The binder covers one flank of a glutaredoxin from Candidatus Marinimicrobia: a helix, the strand beside it and the loops nearby. The surface mixes hydrophobic side chains with charged ones, many of them acidic. The binder is a nanobody of 125 residues, numbered sequentially along its chain rather than by an antibody scheme.

Target sequence: MKEGLKREQNTKIDVKLFVTNLCPQCVIAIDRIDRIARNNKQIDVEIVNVSNGSAGAQQFEKLTDTPYFLIQEKYVVPGTSSENYILNALKTAGAIV

Starting binder: QVQLVETGGGLVQAGGSLRLSCAASGRDFNAYSMAWFRQAPGTEREFVALIIWDRITRYADSVKGRFVISRDNDKNMAYLQMNSLKSEDTAIYYCGATKRLRGGDYEDPGNFDYWGQGTQVTVSS

Modelled complex:
Amino acid sequence: MKEGLKREQNTKIDVKLFVTNLCPQCVIAIDRIDRIARNNKQIDVEIVNVSNGSAGAQQFEKLTDTPYFLIQEKYVVPGTSSENYILNALKTAGAIV
Amino acid sequence: QVQLVETGGGLVQAGGSLRLSCAASGRDFNAYSMAWFRQAPGTEREFVALIIWDRITRYADSVKGRFVISRDNDKNMAYLQMNSLKSEDTAIYYCGATKRLRGGDYEDPGNFDYWGQGTQVTVSS
């Protein structure tokens, strides 16, 4: 079909988490978003490595210091944010979609 | 895309150790989460271990404390060190890879996009 995935049209929240190698704060951010995603099946998380030489660094312009979340290709949230802050940002982005 | 090949399976006595390797080919290996699953005859494929990114690990309760997942991103390798092996660990072991944590249910094999062919581990008493 030319249309997007049917399950993604109404409920999917697309999240990219941008990370670099040797980054303790990135590990914390991954753990937090993994926990949120386990409890919220509509959240679809892609981890993007933007270290020098990675495919992610070639495909994406860095928007801010890593780690950071890009929610619905629009909303930028610092990866150092608390789990509650991240969860609320995701809920707000899902309501807008 | 990534292609995965498991090696290191074999016959081992109970209490012994074995190290499985998963060689990956293709671009951008370090962006994939890597997992091991296993399947014994008459059972469903079951989750064993997961490494998210380069150091966040998850294990099935049945293997905690005995198995260690690791990876070497420079060599495009993932590993499963299996210690204190039991006859219940007898199975075909598969490595899987994904860039996405869909709903966080990575114990479901359906969340993995790529699989190797598997390697047999047989633990004799």
């Amino acid at each position: 079909m030319k249309e997007g995935l049917k399950r993604e049209q109404n409920t999917k929240i697309d999240v990219k988490l941008f990370v670099t190698n040797l980054c303790p704060q990135c590990v914390i951010a991954i753990d937090r978003i993994d926990r949120i995603a386990r409890n919220n099946k509509q959240i679809d998380v892609e981890i993007v490595n933007v270290s020098n030489g990675s495919a992610g660094a070639q495909q994406f312009e860095k928007l801010t210091d890593t780690p950071y979340f890009l929610i619905q290709e629009k909303y930028v949230v610092p990866g150092t944010s608390s789990e509650n802050y991240i969860l609320n940002a995701l809920k707000t982005a899902g309501a807008i979609v | 895309q990534v292609q995965l090949v498991e090696t290191g399976g074999g016959l081992v006595q109970a209490g012994g150790s074995l190290r499985l390797s998963c060689a990956a080919s293709g671009r951008d290996f370090n962006a994939y989460s890597m997992a091991w699953f296993r399947q014994a005859p008459g059972t469903e494929r079951e989750f064993v271990a997961l490494i998210i990114w380069d150091r966040i690990t998850r294990y099935a309760d049945s293997v905690k404390g005995r198995f260690v997942i690791s990876r070497d991103n420079d060599k495009n390798m993932a590993y499963l060190q299996m210690n204190s092996l039991k006859s219940e660990d007898t199975a075909i072991y598969y490595c899987g890879a994904t860039k996405r944590l869909r709903g966080g249910d990575y114990e479901d094999p359906g969340n993995f996009d790529y699989w190797g062919q598997g390697t047999q581990v047989t633990v004799s008493s």

At the outset, the binder's CDR2 lies against target Val27 and Ile30, with its Arg58 paired to target Asp31 and Asp34. CDR3 runs along the strand, and CDR1 reaches target Ala55. Each step makes one or two replacements in the reference, the best design so far. Every structure and outcome here is computed, not measured.

## Step 1: Gly104

Leucine in place of Gly104 in the binder's CDR3 is expected to lower affinity. The glycine only grazes target Asp34, Ala37 and Arg38, and the variant has no reliable modelled pose. There may be little room for a side chain so near the helix.

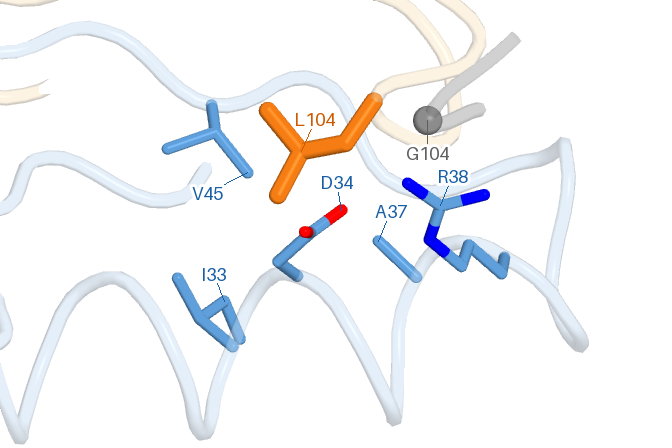
Leucine in place of Gly104 near target Asp34, Ala37 and Arg38, with the old side chain gray, the new one orange and target residues blue. These views use one predicted model apiece and draw its polar contacts as dashes; some don't hold up in repeat predictions, and the text doesn't count them.

## Step 2: Ile56 and Gly104

Valine in place of Ile56, with aspartate in place of Gly104: probably a worse binder. Ile56 in CDR2 rests on target Val27, Ile30 and Asp31. Valine shortens its reach, while aspartate would bring negative charge near target Asp34. No convincing pose emerges, and either replacement could be responsible.

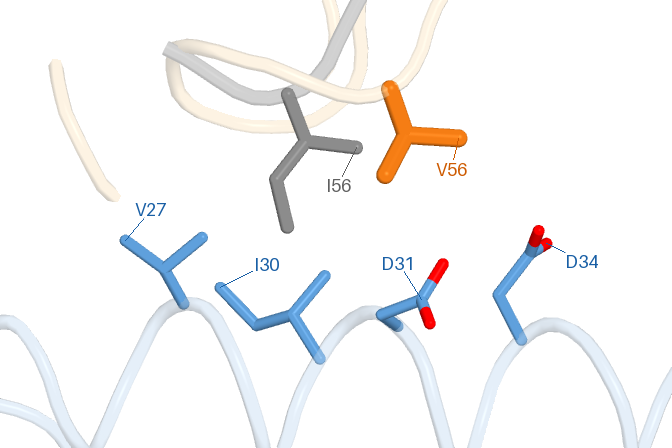
Valine in place of Ile56, with target Val27, Ile30, Asp31 and Asp34.

## Step 3: Arg102

With tryptophan in place of Arg102, the binder is predicted to hold on more loosely than the reference. This CDR3 arginine forms a salt bridge with target Asp44, which a neutral ring cannot reproduce. The variant's placement is uncertain.

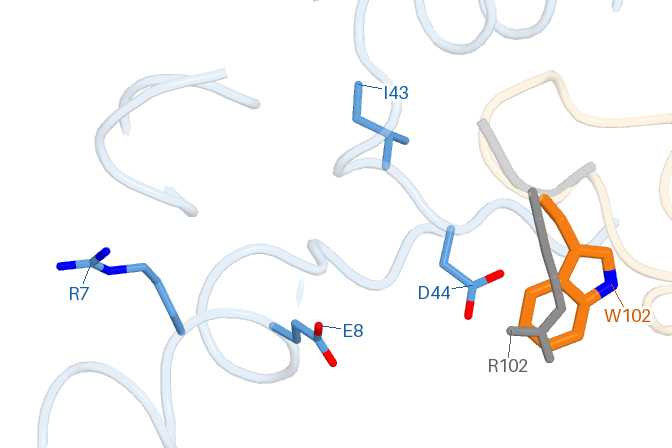
Tryptophan in place of Arg102, with target Ile43 and Asp44.

## Step 4: Asn30 and Gly104

The thing to know about threonine in place of Asn30 and glutamate in place of Gly104 is that together they weaken the predicted interaction. Asn30 in CDR1 only brushes target Asn21 and Asn49, and the variant cannot be placed with confidence. The two effects are inseparable, though every side chain tried at 104 has now accompanied a loss, hinting that the loop needs glycine's small size or flexibility.

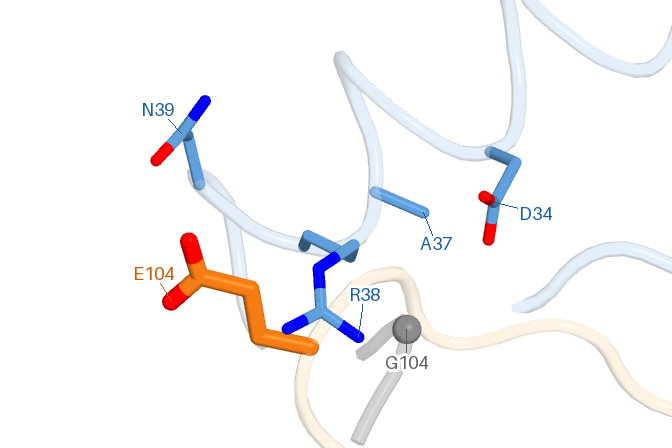
Glutamate in place of Gly104, laid onto the earlier pose beside target Asp34, Ala37 and Arg38.

## Step 5: Asp28 and Arg100

Bearing proline in place of Asp28 and glutamate in place of Arg100, the binder is predicted to bind far less strongly. Asp28 in CDR1 lies on target Ala55, and Arg100 in CDR3 forms salt bridges with target Asp14, Asp44 and Glu46. Reversing the charge beside that acidic cluster is the obvious suspect, but proline may contribute, and there is no dependable pose to inspect.

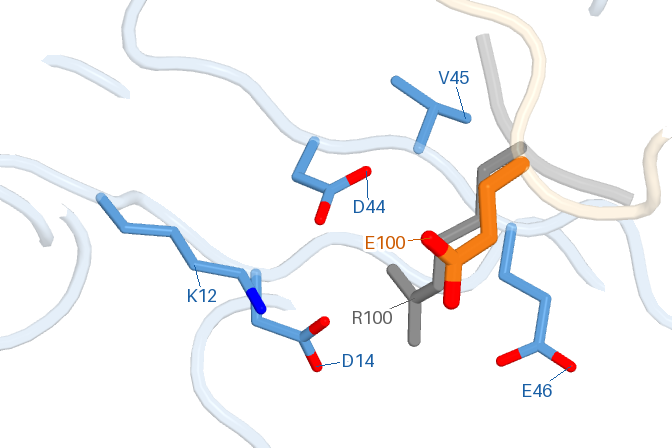
Glutamate in place of Arg100, laid onto the earlier pose beside target Asp14, Asp44 and Glu46.

## Step 6: Arg102

Phenylalanine in place of Arg102 is expected to reduce affinity. Like tryptophan, it cannot make the salt bridge to target Asp44 and leaves the pose unresolved. The smaller ring also loses, which suggests that the missing charge matters.

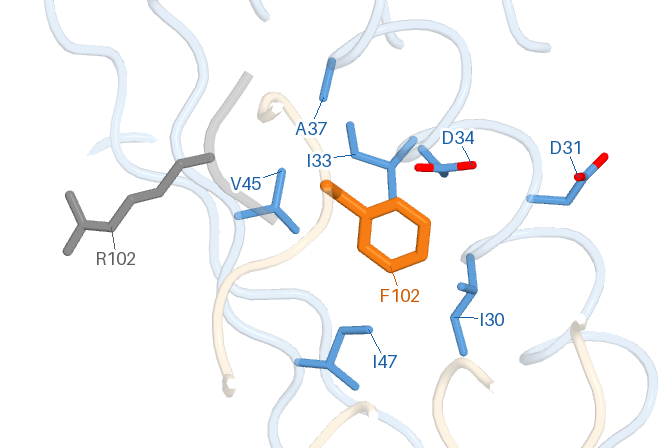
Phenylalanine in place of Arg102, laid onto the earlier pose with target Ile33, Ala37 and Val45.

## Step 7: Arg27

Threonine in place of Arg27: probably a neutral change. This CDR1 arginine barely reaches target Ala55 and Gln58, and threonine makes no lasting contact, so little seems to be at stake. The reference keeps arginine.

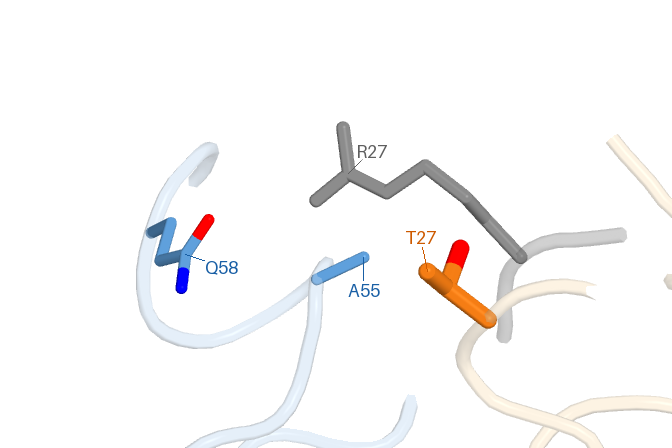
Threonine in place of Arg27, with target Ala55 and Gln58.

## Step 8: Tyr106

With aspartate in place of Tyr106, the modelled binder holds on about as tightly as the reference. The CDR3 tyrosine lies against target Asp34 and Arg38 and hydrogen bonds to both. Aspartate gains a salt bridge to Arg38 but sits close to the like charge of Asp34, and these effects may cancel. Elsewhere, CDR1 gains contacts while CDR2 loses some. Tyrosine stays.

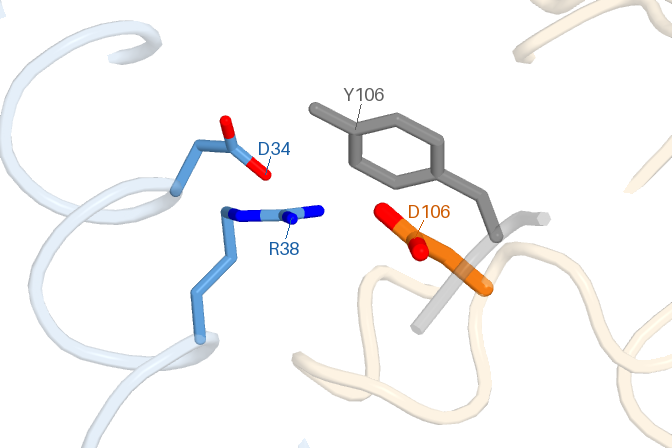
Aspartate in place of Tyr106, with target Asp34 and Arg38.

## Step 9: Leu101

The thing to know about isoleucine in place of Leu101 is that it strengthens the predicted interaction. Both residues hold CDR3 to target Val45 by a backbone hydrogen bond, but isoleucine also packs against target Ile47. Its branching close to the backbone may suit this extended stretch. Binder Gly104 gains a backbone bond to target Ala37, although binder Trp53 leaves target Thr20 and Asn21. This design becomes the reference.

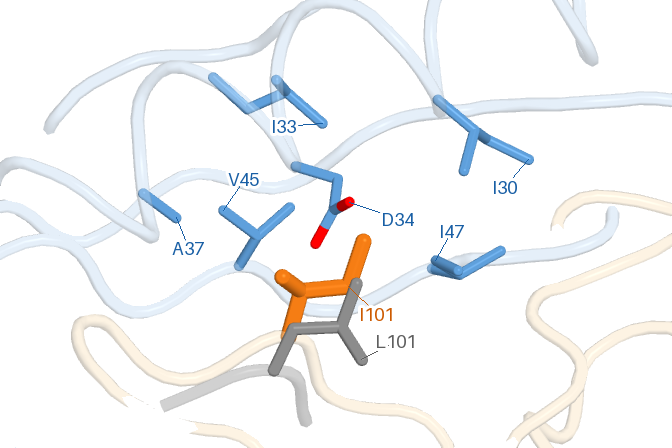
Isoleucine in place of Leu101, with target Ile33, Val45 and Ile47.

## Step 10: Ile52 and Ile101

Bearing valine in place of Ile52 and tyrosine in place of Ile101, the binder is expected to bind far less strongly. Ile52 in CDR2 touches target Ile30 and Asp34, while Ile101 meets target Ile47. Valine may leave a gap, or tyrosine may crowd the space between helix and strand. Without a trustworthy pose, neither can be singled out.

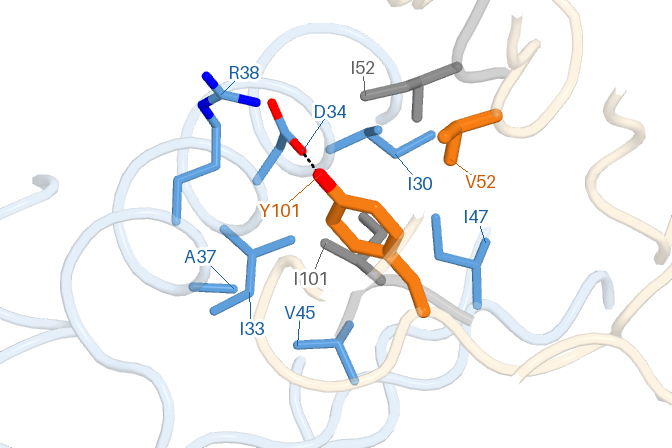
Tyrosine in place of Ile101 and valine in place of Ile52, with target Ile30, Asp34, Val45 and Ile47.

## Step 11: Asp28

Tryptophan in place of Asp28 is expected to lower affinity sharply. In the reference, the aspartate rests on target Ser54 and hydrogen bonds to the backbone of Ala55. The variant finds no clear pose. A small polar group probably suits this exposed backbone better than a bulky ring.

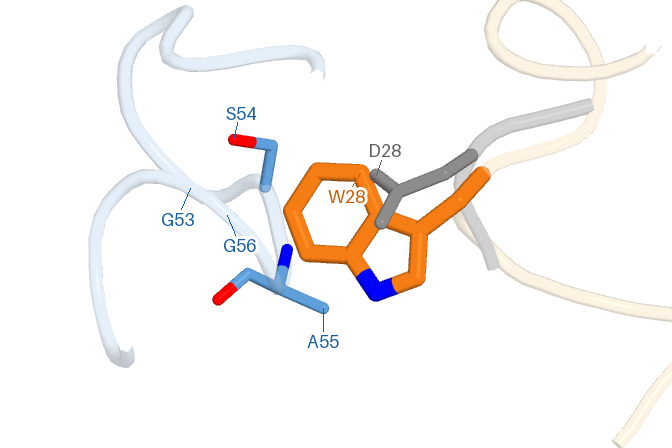
Tryptophan in place of Asp28, laid onto the earlier pose beside target Ser54, Ala55 and Gly56.

## Step 12: Arg55 and Tyr106

Leucine in place of both Arg55 and Tyr106: probably a much better binder. Arg55 in CDR2 has no persistent contact in the reference, whereas Leu55 nestles against target Val19, Cys23, Cys26 and Val27, a nonpolar patch well matched to it. Its neighbour Asp54 gains a hydrogen bond to the backbone of target Leu22, though some other CDR2 packing is lost.

Leu106 still lies on target Asp34 but gives up the tyrosine's hydrogen bond and its contact with Arg38. Covering the nonpolar patch is the likelier source of the gain, but neither leucine is tested alone. Both enter the reference.

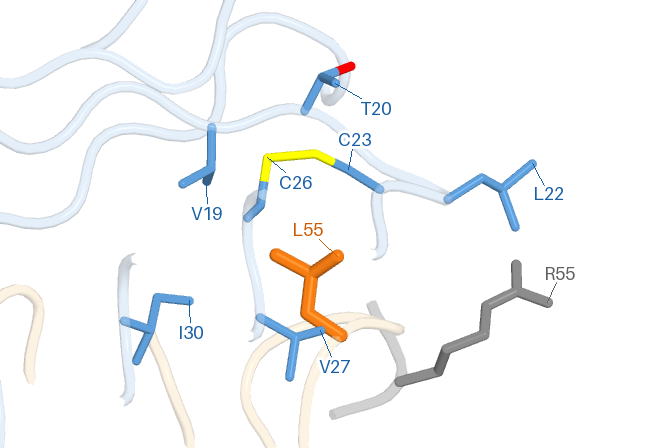
Leucine in place of Arg55, with the old binder laid onto the new pose beside target Val19, Cys23, Cys26 and Val27.

## Step 13: Trp53 and Lys99

With phenylalanine in place of Trp53 and serine in place of Lys99, the binder is predicted to grip more loosely than the reference. Phe53 in CDR2 keeps the tryptophan's contacts with target Val19, Ile47 and Asn49, and Ser99 in CDR3 keeps the backbone bond to Ile47. Binder Asp54 no longer packs against target Leu22, but the contacts otherwise do little to explain the loss.

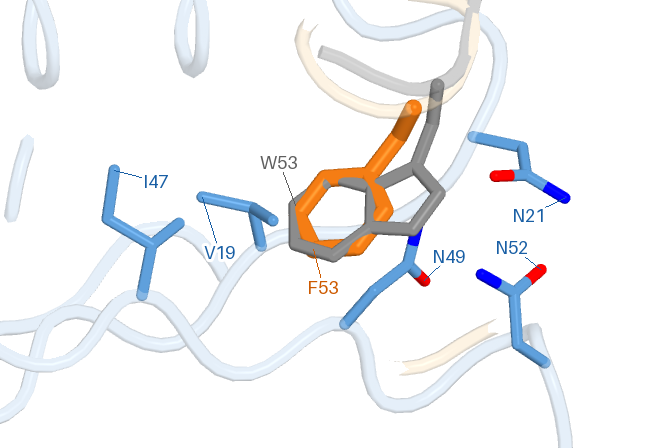
Phenylalanine in place of Trp53, with target Val19, Ile47 and Asn49.

## Step 14: Arg100

The thing to know about tyrosine in place of Arg100 is that it greatly weakens the predicted interaction. The salt bridges to target Asp44 and Glu46 vanish, and tyrosine merely skims Glu46 and Ala55. The pose shifts, with binder Ile101 now pairing with the backbone of target Ile47 and binder Gly103 with Val45. Arginine apparently helps hold CDR3 in register along the strand.

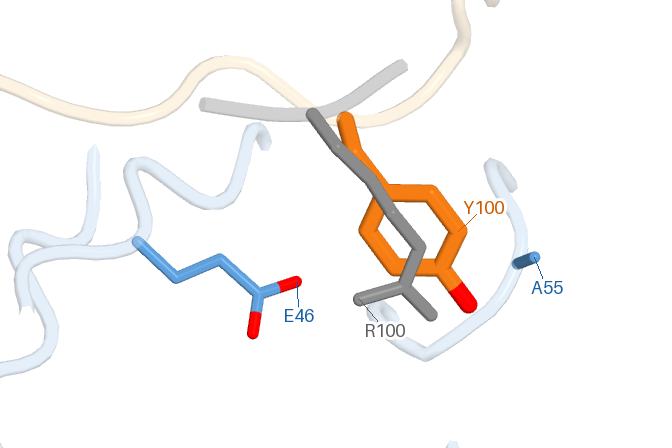
Tyrosine in place of Arg100, with the old binder laid onto the new pose beside target Glu46 and Ala55.

## Step 15: Asn30 and Ala31

Bearing serine in place of Asn30 and leucine in place of Ala31, the binder is predicted to bind much less strongly. In this reference, Asn30 packs against and hydrogen bonds with target Asn52, while Ala31 just reaches target Ser54. The variant has no settled pose. Lost polar contacts or crowding by leucine could each account for that.

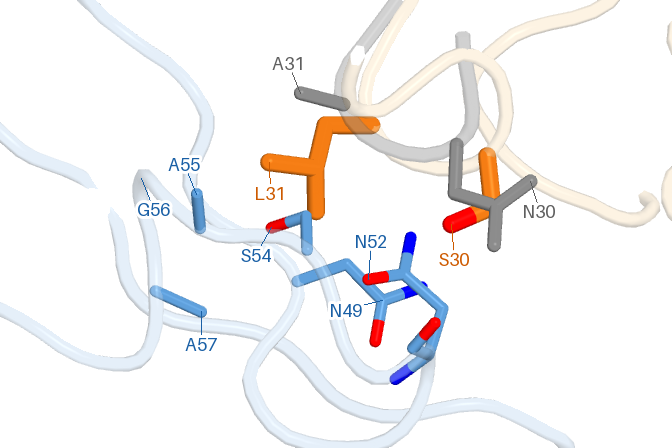
Serine in place of Asn30 and leucine in place of Ala31, laid onto the earlier pose beside target Asn52 and Ser54.

## Step 16: Asp105

Glycine in place of Asp105 is expected to raise affinity. This CDR3 aspartate, paired with target Lys41 in the starting design, by now only grazes target Asp34 and Arg38. Glycine makes little contact either, but binder Arg102 regains its salt bridge to target Asp44, while some packing elsewhere is lost. Removing charge near Asp34, or loosening the loop, may be what helps. The reference takes the glycine.

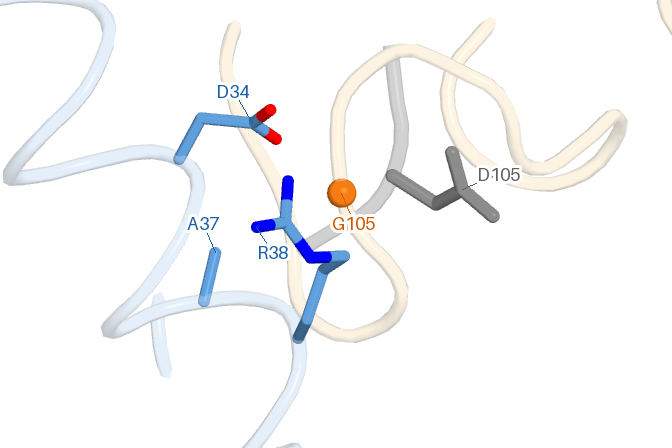
Glycine in place of Asp105, with target Asp34, Ala37 and Arg38.

## Step 17: Gly103

Leucine in place of Gly103: probably a far worse binder. The CDR3 glycine makes a backbone bond to target Ile43. Leucine packs against target Ile33, Asp34, Val45 and Ile47, but its backbone bond moves to Val45 and the pose shifts, much as in step 14. CDR1 loses hydrogen bonds, and binder Ile52 leaves target Ile30. The new packing seems to come at the expense of the wider fit.

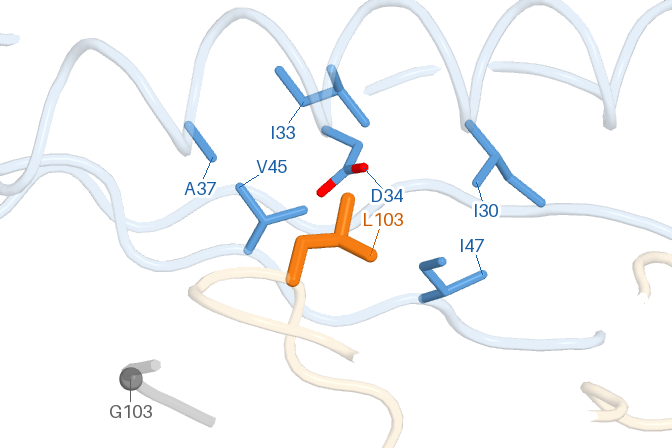
Leucine in place of Gly103, with the old binder laid onto the new pose beside target Ile33, Val45 and Ile47.

## Step 18: Arg100 and Ile101

With lysine in place of Arg100 and tryptophan in place of Ile101, the modelled binder holds on far more loosely than the reference. Lysine keeps the positive charge but not the salt bridges to target Asp44 and Glu46. Tryptophan retains the backbone bond to target Val45 and spreads over Asp34, Val45 and Ile47, yet CDR1 and CDR2 both lose hydrogen bonds. Arginine's broad charged tip and isoleucine's compactness may both matter, but this pair cannot distinguish them.

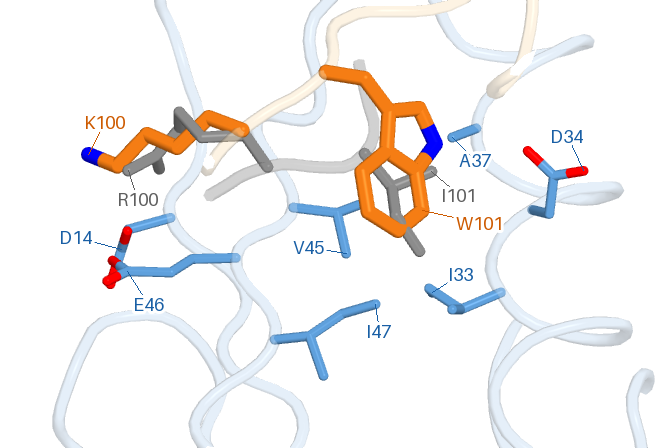
Tryptophan in place of Ile101 and lysine in place of Arg100, with target Asp34, Val45, Glu46 and Ile47.

## What the predictions favor

The best design is the one from step 16, carrying Leu55, Ile101, Gly105 and Leu106. Its interface is modelled with confidence, and it is predicted to bind far better than the starting binder.

Final binder: QVQLVETGGGLVQAGGSLRLSCAASGRDFNAYSMAWFRQAPGTEREFVALIIWDLITRYADSVKGRFVISRDNDKNMAYLQMNSLKSEDTAIYYCGATKRIRGGGLEDPGNFDYWGQGTQVTVSS

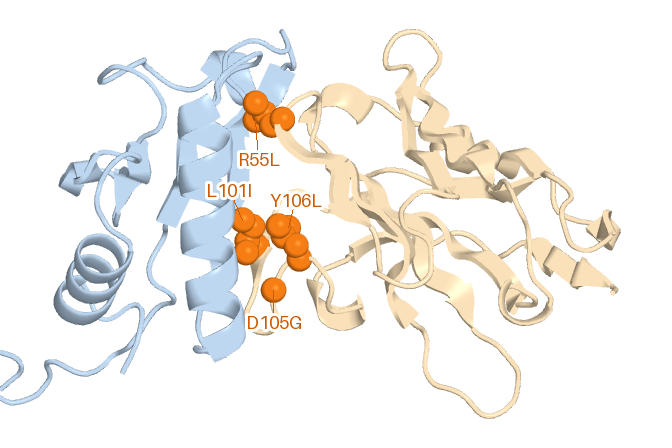
The final complex, with the target pale blue, the binder pale orange and the side chains that differ from the start as orange spheres.

The predictions favor hydrophobic CDR2 side chains over the target's nonpolar patch: Leu55 by Cys23 and Cys26, Ile52 and Ile56 on Ile30, and Trp53 on Val19 and Ile47. For the target's acidic residues they favor arginine, with binder Arg58 facing Asp31 and Asp34, Arg100 facing Asp44 and Glu46, and Arg102 facing Asp44.

CDR3 does best with its backbone paired in register along target Ile43, Val45 and Ile47, a compact isoleucine at 101 and glycines at 103 to 105. In CDR1, small polar Asp28 and Asn30 suit the target's Ala55 and Asn52, while binder positions 27 and 106 appear more tolerant. The changes to avoid are removing the CDR3 arginines, adding side chains at 103 or 104, and introducing large rings at 28 or 101. Extra local contact is no predicted advantage when it displaces the rest of the binder.